The target is the Obg domain of the GTPase Obg from Baumannia cicadellinicola subsp. Homalodisca coagulata.

Target sequence: MKFIDEATIIVAAGDGGNGCISFRREKYIPFGPAEGGDGGNGGNVWLQADENLNTLIDYHFQHNFHAENGKHGQGKNFTGKCGKDLTIKVPIGTRVVDQNTNEILGDLIVHQQYLLVAKGGLRGLGNNHFKSSANCTPRKKTNGTKGEIRRLQLELILL

Starting binder sequence: DRELRRRRIQIRKQLILDHLRERLRQYERQRRARERGDYGDYGDYEIGGAPEILTEDDVPLMYRLMRRVRAVQ

A model of the two together, with the target as the first chain:
Amino acid sequence: MKFIDEATIIVAAGDGGNGCISFRREKYIPFGPAEGGDGGNGGNVWLQADENLNTLIDYHFQHNFHAENGKHGQGKNFTGKCGKDLTIKVPIGTRVVDQNTNEILGDLIVHQQYLLVAKGGLRGLGNNHFKSSANCTPRKKTNGTKGEIRRLQLELILL
Amino acid sequence: DRELRRRRIQIRKQLILDHLRERLRQYERQRRARERGDYGDYGDYEIGGAPEILTEDDVPLMYRLMRRVRAVQ
């Protein structure tokens, strides 16, 4: 042990949204040019030091946190909305350790200090992205990538 | 200094126990309000950790945490 003010949490950043395959629909033309839009990036997860918090004990009641996924792309070159970031507040003096790697990710020692703990997934690309003079109707898109998931040990450091 | 560290641990223990006792009082206030039909709003997840609405399932955990905290030397 043996700090008495500690907690373990699981944080999951949002996944990136997929790209879309879509074609402009035109009279007299079976398939118009590609117009599938991109997805949005997934939201990040941050920790923030907050002087108004005194203990980590409440994280024993809620220990799973997920930032918002990015939305998928749509036709008419509409880009999917990026996922909203999630900010988790901790007391000043909190040390953050990745439990899987045992790496110290940082110490949050200043009020309103931020620490990125899980990076959101990257957006996928729609078929409009792959248009060229040689092929204006590509049937290609990419999917969004997965957001990071981490198991964090939070420890309040005693001076 | 061993003595200084032990005093800081006792202060931290008392802070945590007081916090958990207040969470129990909060649960009792919420339960009594529900019995009167007075329901609170669910807040944002800008979180100091705890859910805004405590449930009956949280009570055994609160008592278990109090026992664990009291046992730390």

All structures here are computed rather than measured, so every effect on binding is a prediction.

For I47H, the predicted verdict is unchanged binding. Ile47, in the binder's loop, only grazes target Thr87, Ile88 and Lys89, and histidine makes no lasting contact. Binder Arg23 adds packing against target Asp58. Position 47 appears to contribute little in this pose, and the starting design remains the baseline.

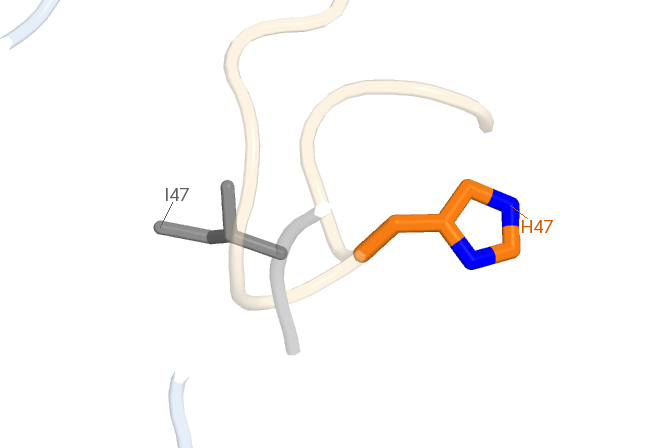
I47H, with the old binder superposed on the new pose and no target residue near enough to draw; close-ups show old side chains in gray, new ones in orange and target residues in blue. Throughout, dashed lines are the polar contacts of just the one model drawn; the text follows the consensus of the predictions, so the two can differ.

The binder carrying G49R is predicted to underperform the baseline. Loop residue Gly49 brushes target Asp58, Tyr59 and Gln62, whereas the variant cannot be placed reliably on the target. Arginine might seem suited to a nearby aspartate, but the loop may need glycine's small size or backbone freedom.

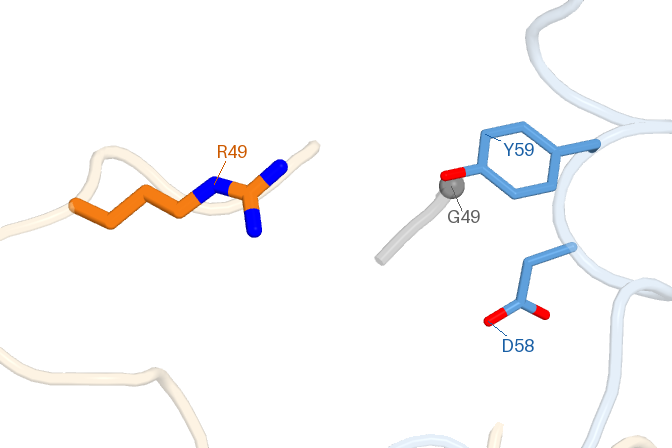
G49R superposed on the baseline pose, with target Asp58 and Tyr59.

Once I16F is in the sequence, expected affinity is much lower. Ile16, on the binder's first helix, rests against target Ile4, Asp5 and Ile57, and with phenylalanine no dependable binding mode emerges. The ring is probably too bulky for this site, although it is also hydrophobic.

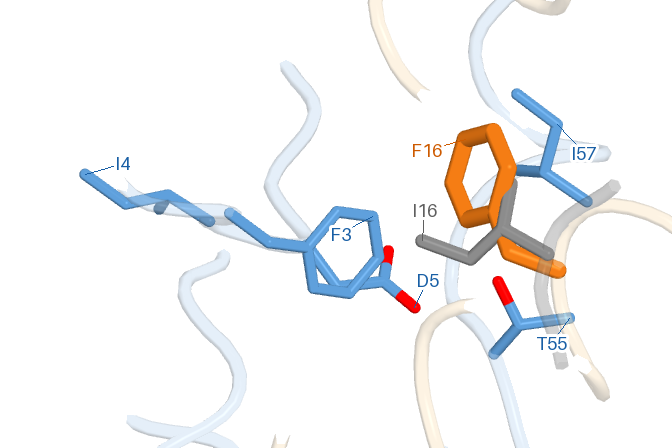
I16F with target Phe3, Ile4, Asp5, Thr55 and Ile57.

Modeled binding by the R23M+I47M+G48A+L65N variant trails the baseline by a wide margin, and its pose is uncertain. Methionine cannot keep the salt bridge from binder Arg23 to target Asp58. Asparagine puts a polar group where Leu65, on the second helix, meets target Ile57, His60 and Phe61. The two loop mutations alter residues that only skim the target. The loss cannot be assigned to any one change.

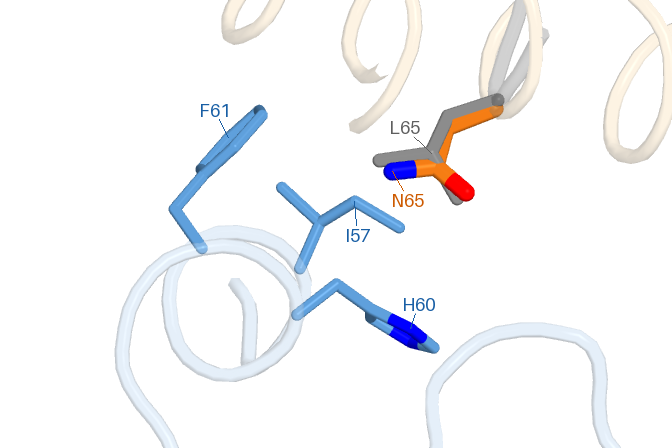
L65N from this variant, superposed on the baseline pose, with target Ile57, His60 and Phe61.

The computed verdict on L15K+L20I+I47A+A50V is reduced binding. In the baseline, Leu15 of the first helix lies against target Asn54 and Thr55, Leu20 against target Ile57 and Phe61, and loop residue Ala50 against target Asp58, while Ile47 is peripheral. The variant has no reliable pose. Added charge at 15 or altered branching at 20 and 50 could disturb the fit, but these effects are not separated.

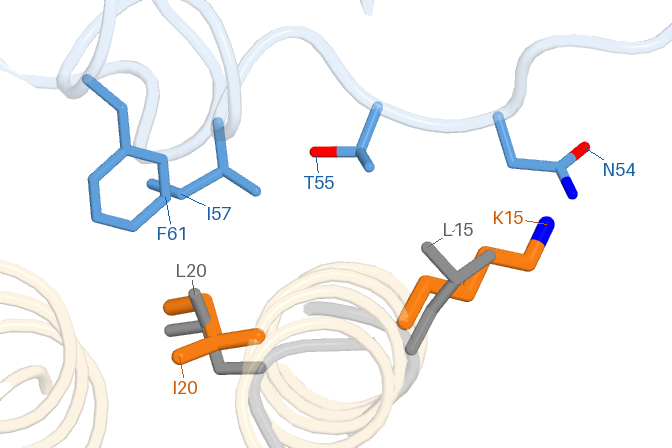
L15K and L20I superposed on the baseline pose, with target Asn54, Thr55, Ile57 and Phe61.

With R8I+L65V, the binder is predicted to match the baseline, which is retained. Arg8, on the first helix, touches target Leu159 and hydrogen-bonds to its backbone, and isoleucine does neither. Val65 keeps target Ile57 and Phe61 but exchanges His60 for Phe3. Nearby, binder Arg68 gains target Phe3 and binder Ile16 shifts from target Asp5 to Thr55. Binder Arg12 loses its hydrogen bond to the target Asn54 backbone, and binder Leu15 leaves target Thr55. Gains and losses may roughly cancel.

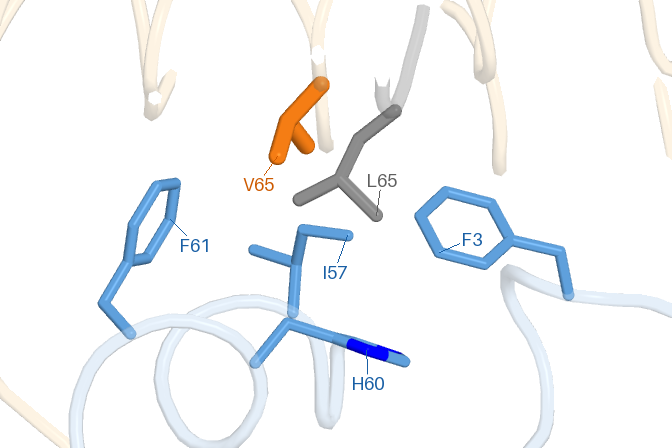
L65V with target Phe3, Ile57, His60 and Phe61.

With L20K in place, predicted affinity falls sharply. Binder Leu20 covers the hydrophobic side chains of target Ile57 and Phe61, and the lysine variant finds no convincing pose. This single mutation suggests that the patch poorly tolerates a charge, which would be costly to shield from water.

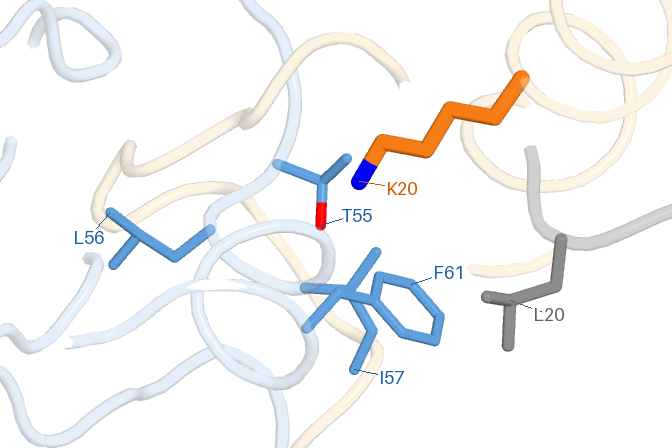
L20K superposed on the baseline pose, with target Thr55, Leu56, Ile57 and Phe61.

Computed binding by the R23Y+A50K variant falls far behind the baseline. Tyrosine removes the binder's salt bridge to target Asp58, and lysine replaces the small Ala50 that sits against that same aspartate. No trustworthy pose results. Both variants lacking Arg23 fare badly, which is consistent with a useful salt bridge, but neither tests it alone.

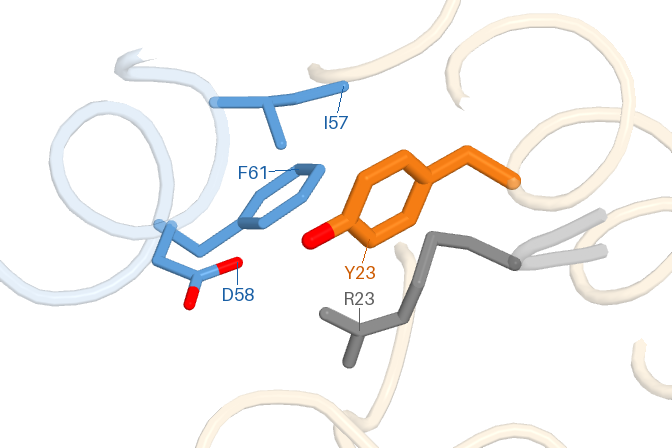
R23Y with target Ile57, Asp58 and Phe61.

For E52Y, the predicted verdict is greatly improved binding, and this variant becomes the baseline. Glu52, in the binder's loop, has no stable contact with the target. Tyr52 lies against target Phe61 and Gln62 and hydrogen-bonds to the Phe61 backbone. Tyrosine seems well suited here because it offers both a broad ring for packing and a polar hydroxyl. The loop's other contacts also shift: Tyr45 and Ile47 take over from Ala50 against target Asp58, with Tyr45 forming a hydrogen bond to it.

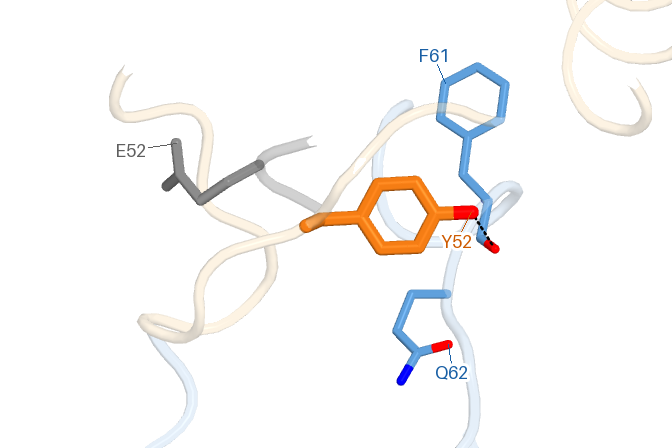
E52Y with target Phe61 and Gln62.

The binder carrying L15I+L54F is expected to outperform the baseline, and both mutations are carried forward. Ile15 keeps leucine's contact with target Asn54 but not with Thr55. Binder position 54, in the loop, has no persistent target contact as either leucine or phenylalanine. Binder Tyr45 lets go of target Asp58, and the backbone of binder Gly48 loses a hydrogen bond to target Tyr59. These contacts do not explain the gain.

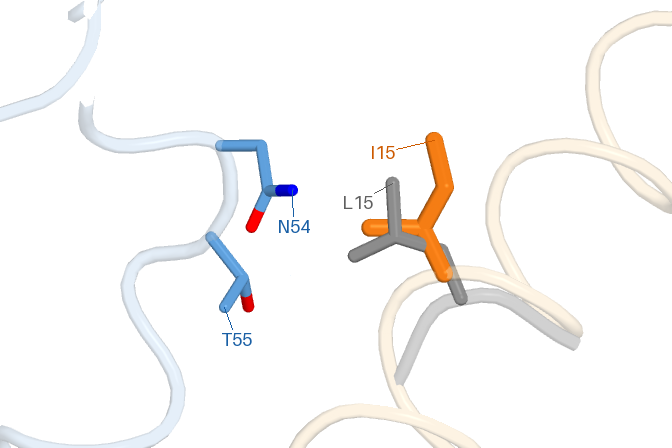
L15I with target Asn54 and Thr55.

Once Q14R+Y45V+A50H+R64E is introduced, modeled affinity is higher, making this the new baseline. Whereas Ala50 had no firm contact in the preceding design, His50 hydrogen-bonds to the backbone of target Thr87, on a strand. Binder Leu61 also gains contact with target His60. Positions 14 (first helix), 45 (loop) and 64 (second helix) stay out of steady contact before and after. The new hydrogen bond is a plausible contributor, but indirect effects of the other mutations cannot be excluded.

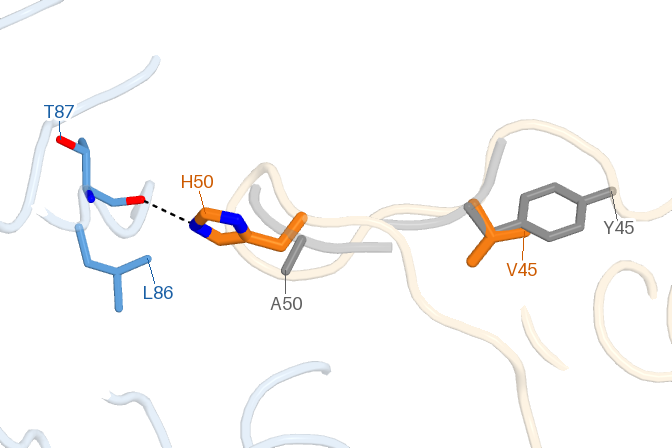
A50H and Y45V with target Leu86 and Thr87.

Predicted binding by the I9F variant resembles that of the baseline, so the mutation is not kept. Ile9, on the first helix, just reaches target Phe3, and phenylalanine settles against it more fully. This site accommodates a ring, unlike binder position 16, but the added contact brings no evident benefit.

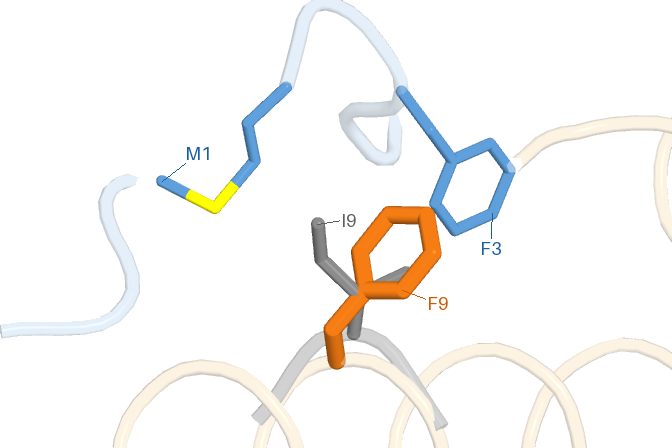
I9F with target Met1 and Phe3.

The modeled verdict on G48M+M62S is reduced binding. In the baseline, binder Gly48 forms a main-chain hydrogen bond with the backbone of target Lys89. Met48 loses this bond and leans on target Asp58 and Tyr59 instead. On the second helix, Ser62 still touches target Phe61 but offers less nonpolar surface than methionine. Binder Ile47 also loses target Tyr59 and Gln62, and binder Tyr52 loses target Gln62. A displaced loop, thinner coverage of the phenylalanine, or both could account for the decline.

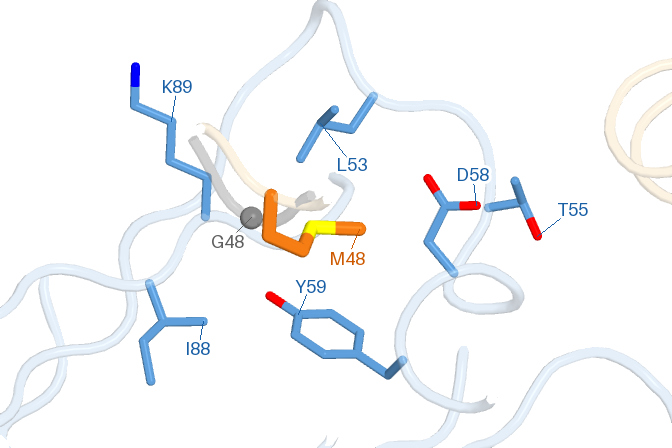
G48M with target Leu53, Thr55, Asp58, Tyr59, Ile88 and Lys89.

Carrying L65N alone, the binder is predicted to perform about as well as the baseline, which stays in place. Asn65 retains target Ile57 and His60, gives up Phe61 and adds a hydrogen bond to His60, while binder Leu61 loses its contact with that histidine. The polar interaction may offset the lost packing. L65N is therefore not necessarily the cause of the earlier loss with R23M+I47M+G48A+L65N, although the surrounding sequence now differs.

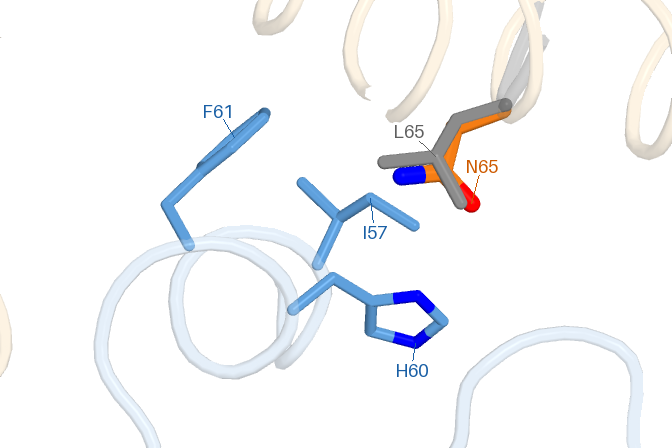
L65N with target Ile57, His60 and Phe61.

After H50L, expected affinity is essentially unchanged, and histidine is retained. The hydrogen bond to the target Thr87 backbone gives way to nonpolar contact with target Phe65 and Leu86, and binder Lys13 picks up target Phe3. The hydrogen bond thus appears replaceable, with this part of the target accepting either kind of interaction.

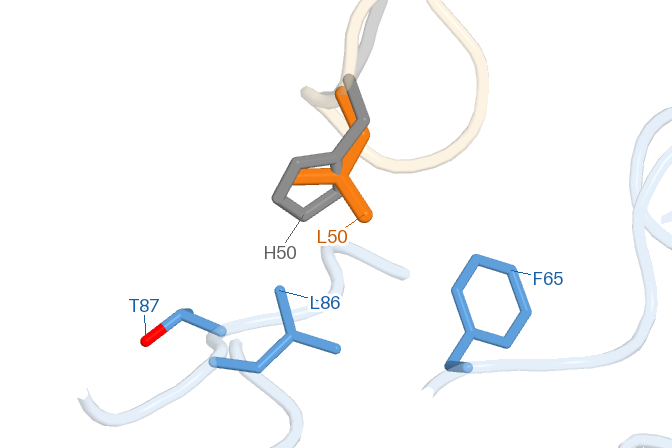
H50L with target Phe65, Leu86 and Thr87.

Computed binding by the I16V+L20D+G49D+M62R variant lags far behind the baseline, with no credible pose. Valine shortens the binder side chain that meets target Asp5 and Ile57. Asp20 and Arg62 bring charges to positions that cover target Phe61, and Asp49 replaces a loop glycine lying near target Lys89. The result agrees with those for L20K and G49R, although the individual contributions are unresolved.

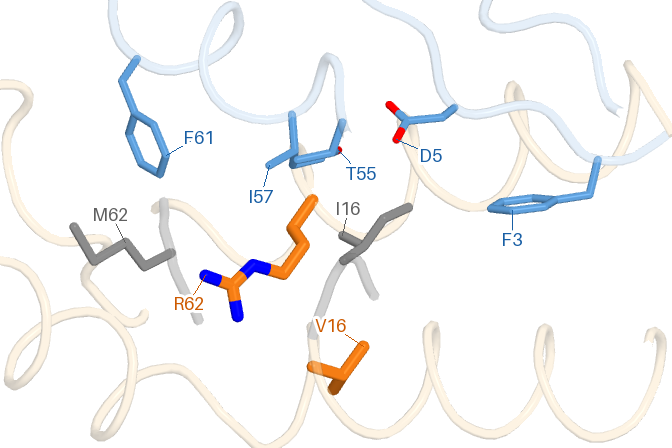
I16V and M62R superposed on the baseline pose, with target Phe3, Asp5, Thr55, Ile57 and Phe61.

The best design overall is Q14R+L15I+Y45V+A50H+E52Y+L54F+R64E. It has a confidently modeled interface and is predicted to bind far better than the starting binder.

Final binder sequence: DRELRRRRIQIRKRIILDHLRERLRQYERQRRARERGDYGDYGDVEIGGHPYIFTEDDVPLMYELMRRVRAVQ

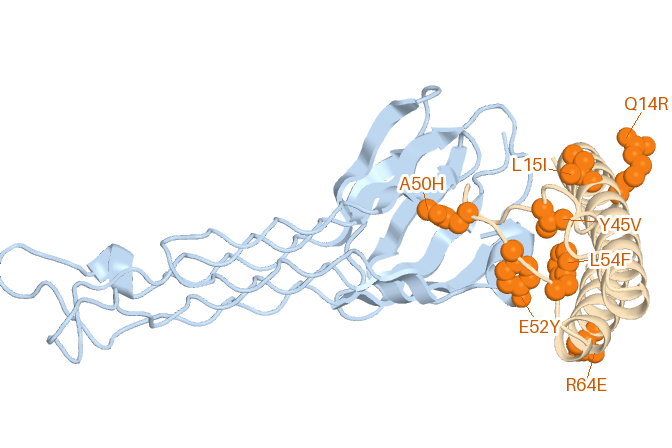
The final complex, with the target in pale blue, the binder in pale orange and side chains that differ from the start as orange spheres.

The predictions favor a binder that covers the helical patch at target Ile57 and Phe61 with well-fitted nonpolar side chains. Binder Ile16 and Leu20 are the best-supported examples, joined by Leu61, Met62 and Leu65 from the second helix. Tyrosine at binder position 52 gives the clearest predicted gain, apparently by combining packing around target Phe61 and Gln62 with a hydrogen bond to the target backbone.

Polar contacts surround this patch. Binder His19 and Arg23 engage target Asp58, binder Arg12 pairs with target Asp5, and binder Gly48 bonds to the target Lys89 backbone. These persist in the best design and seem worth preserving, though none is tested in isolation. There is more latitude at binder position 9 (isoleucine or phenylalanine), 50 (histidine or leucine) and 65 (leucine or asparagine).

The predictions disfavor an aromatic ring at binder position 16 and a charge at 20. Replacing Gly49 also fares poorly, as do the combined mutations that remove Arg23, Gly48 or Met62.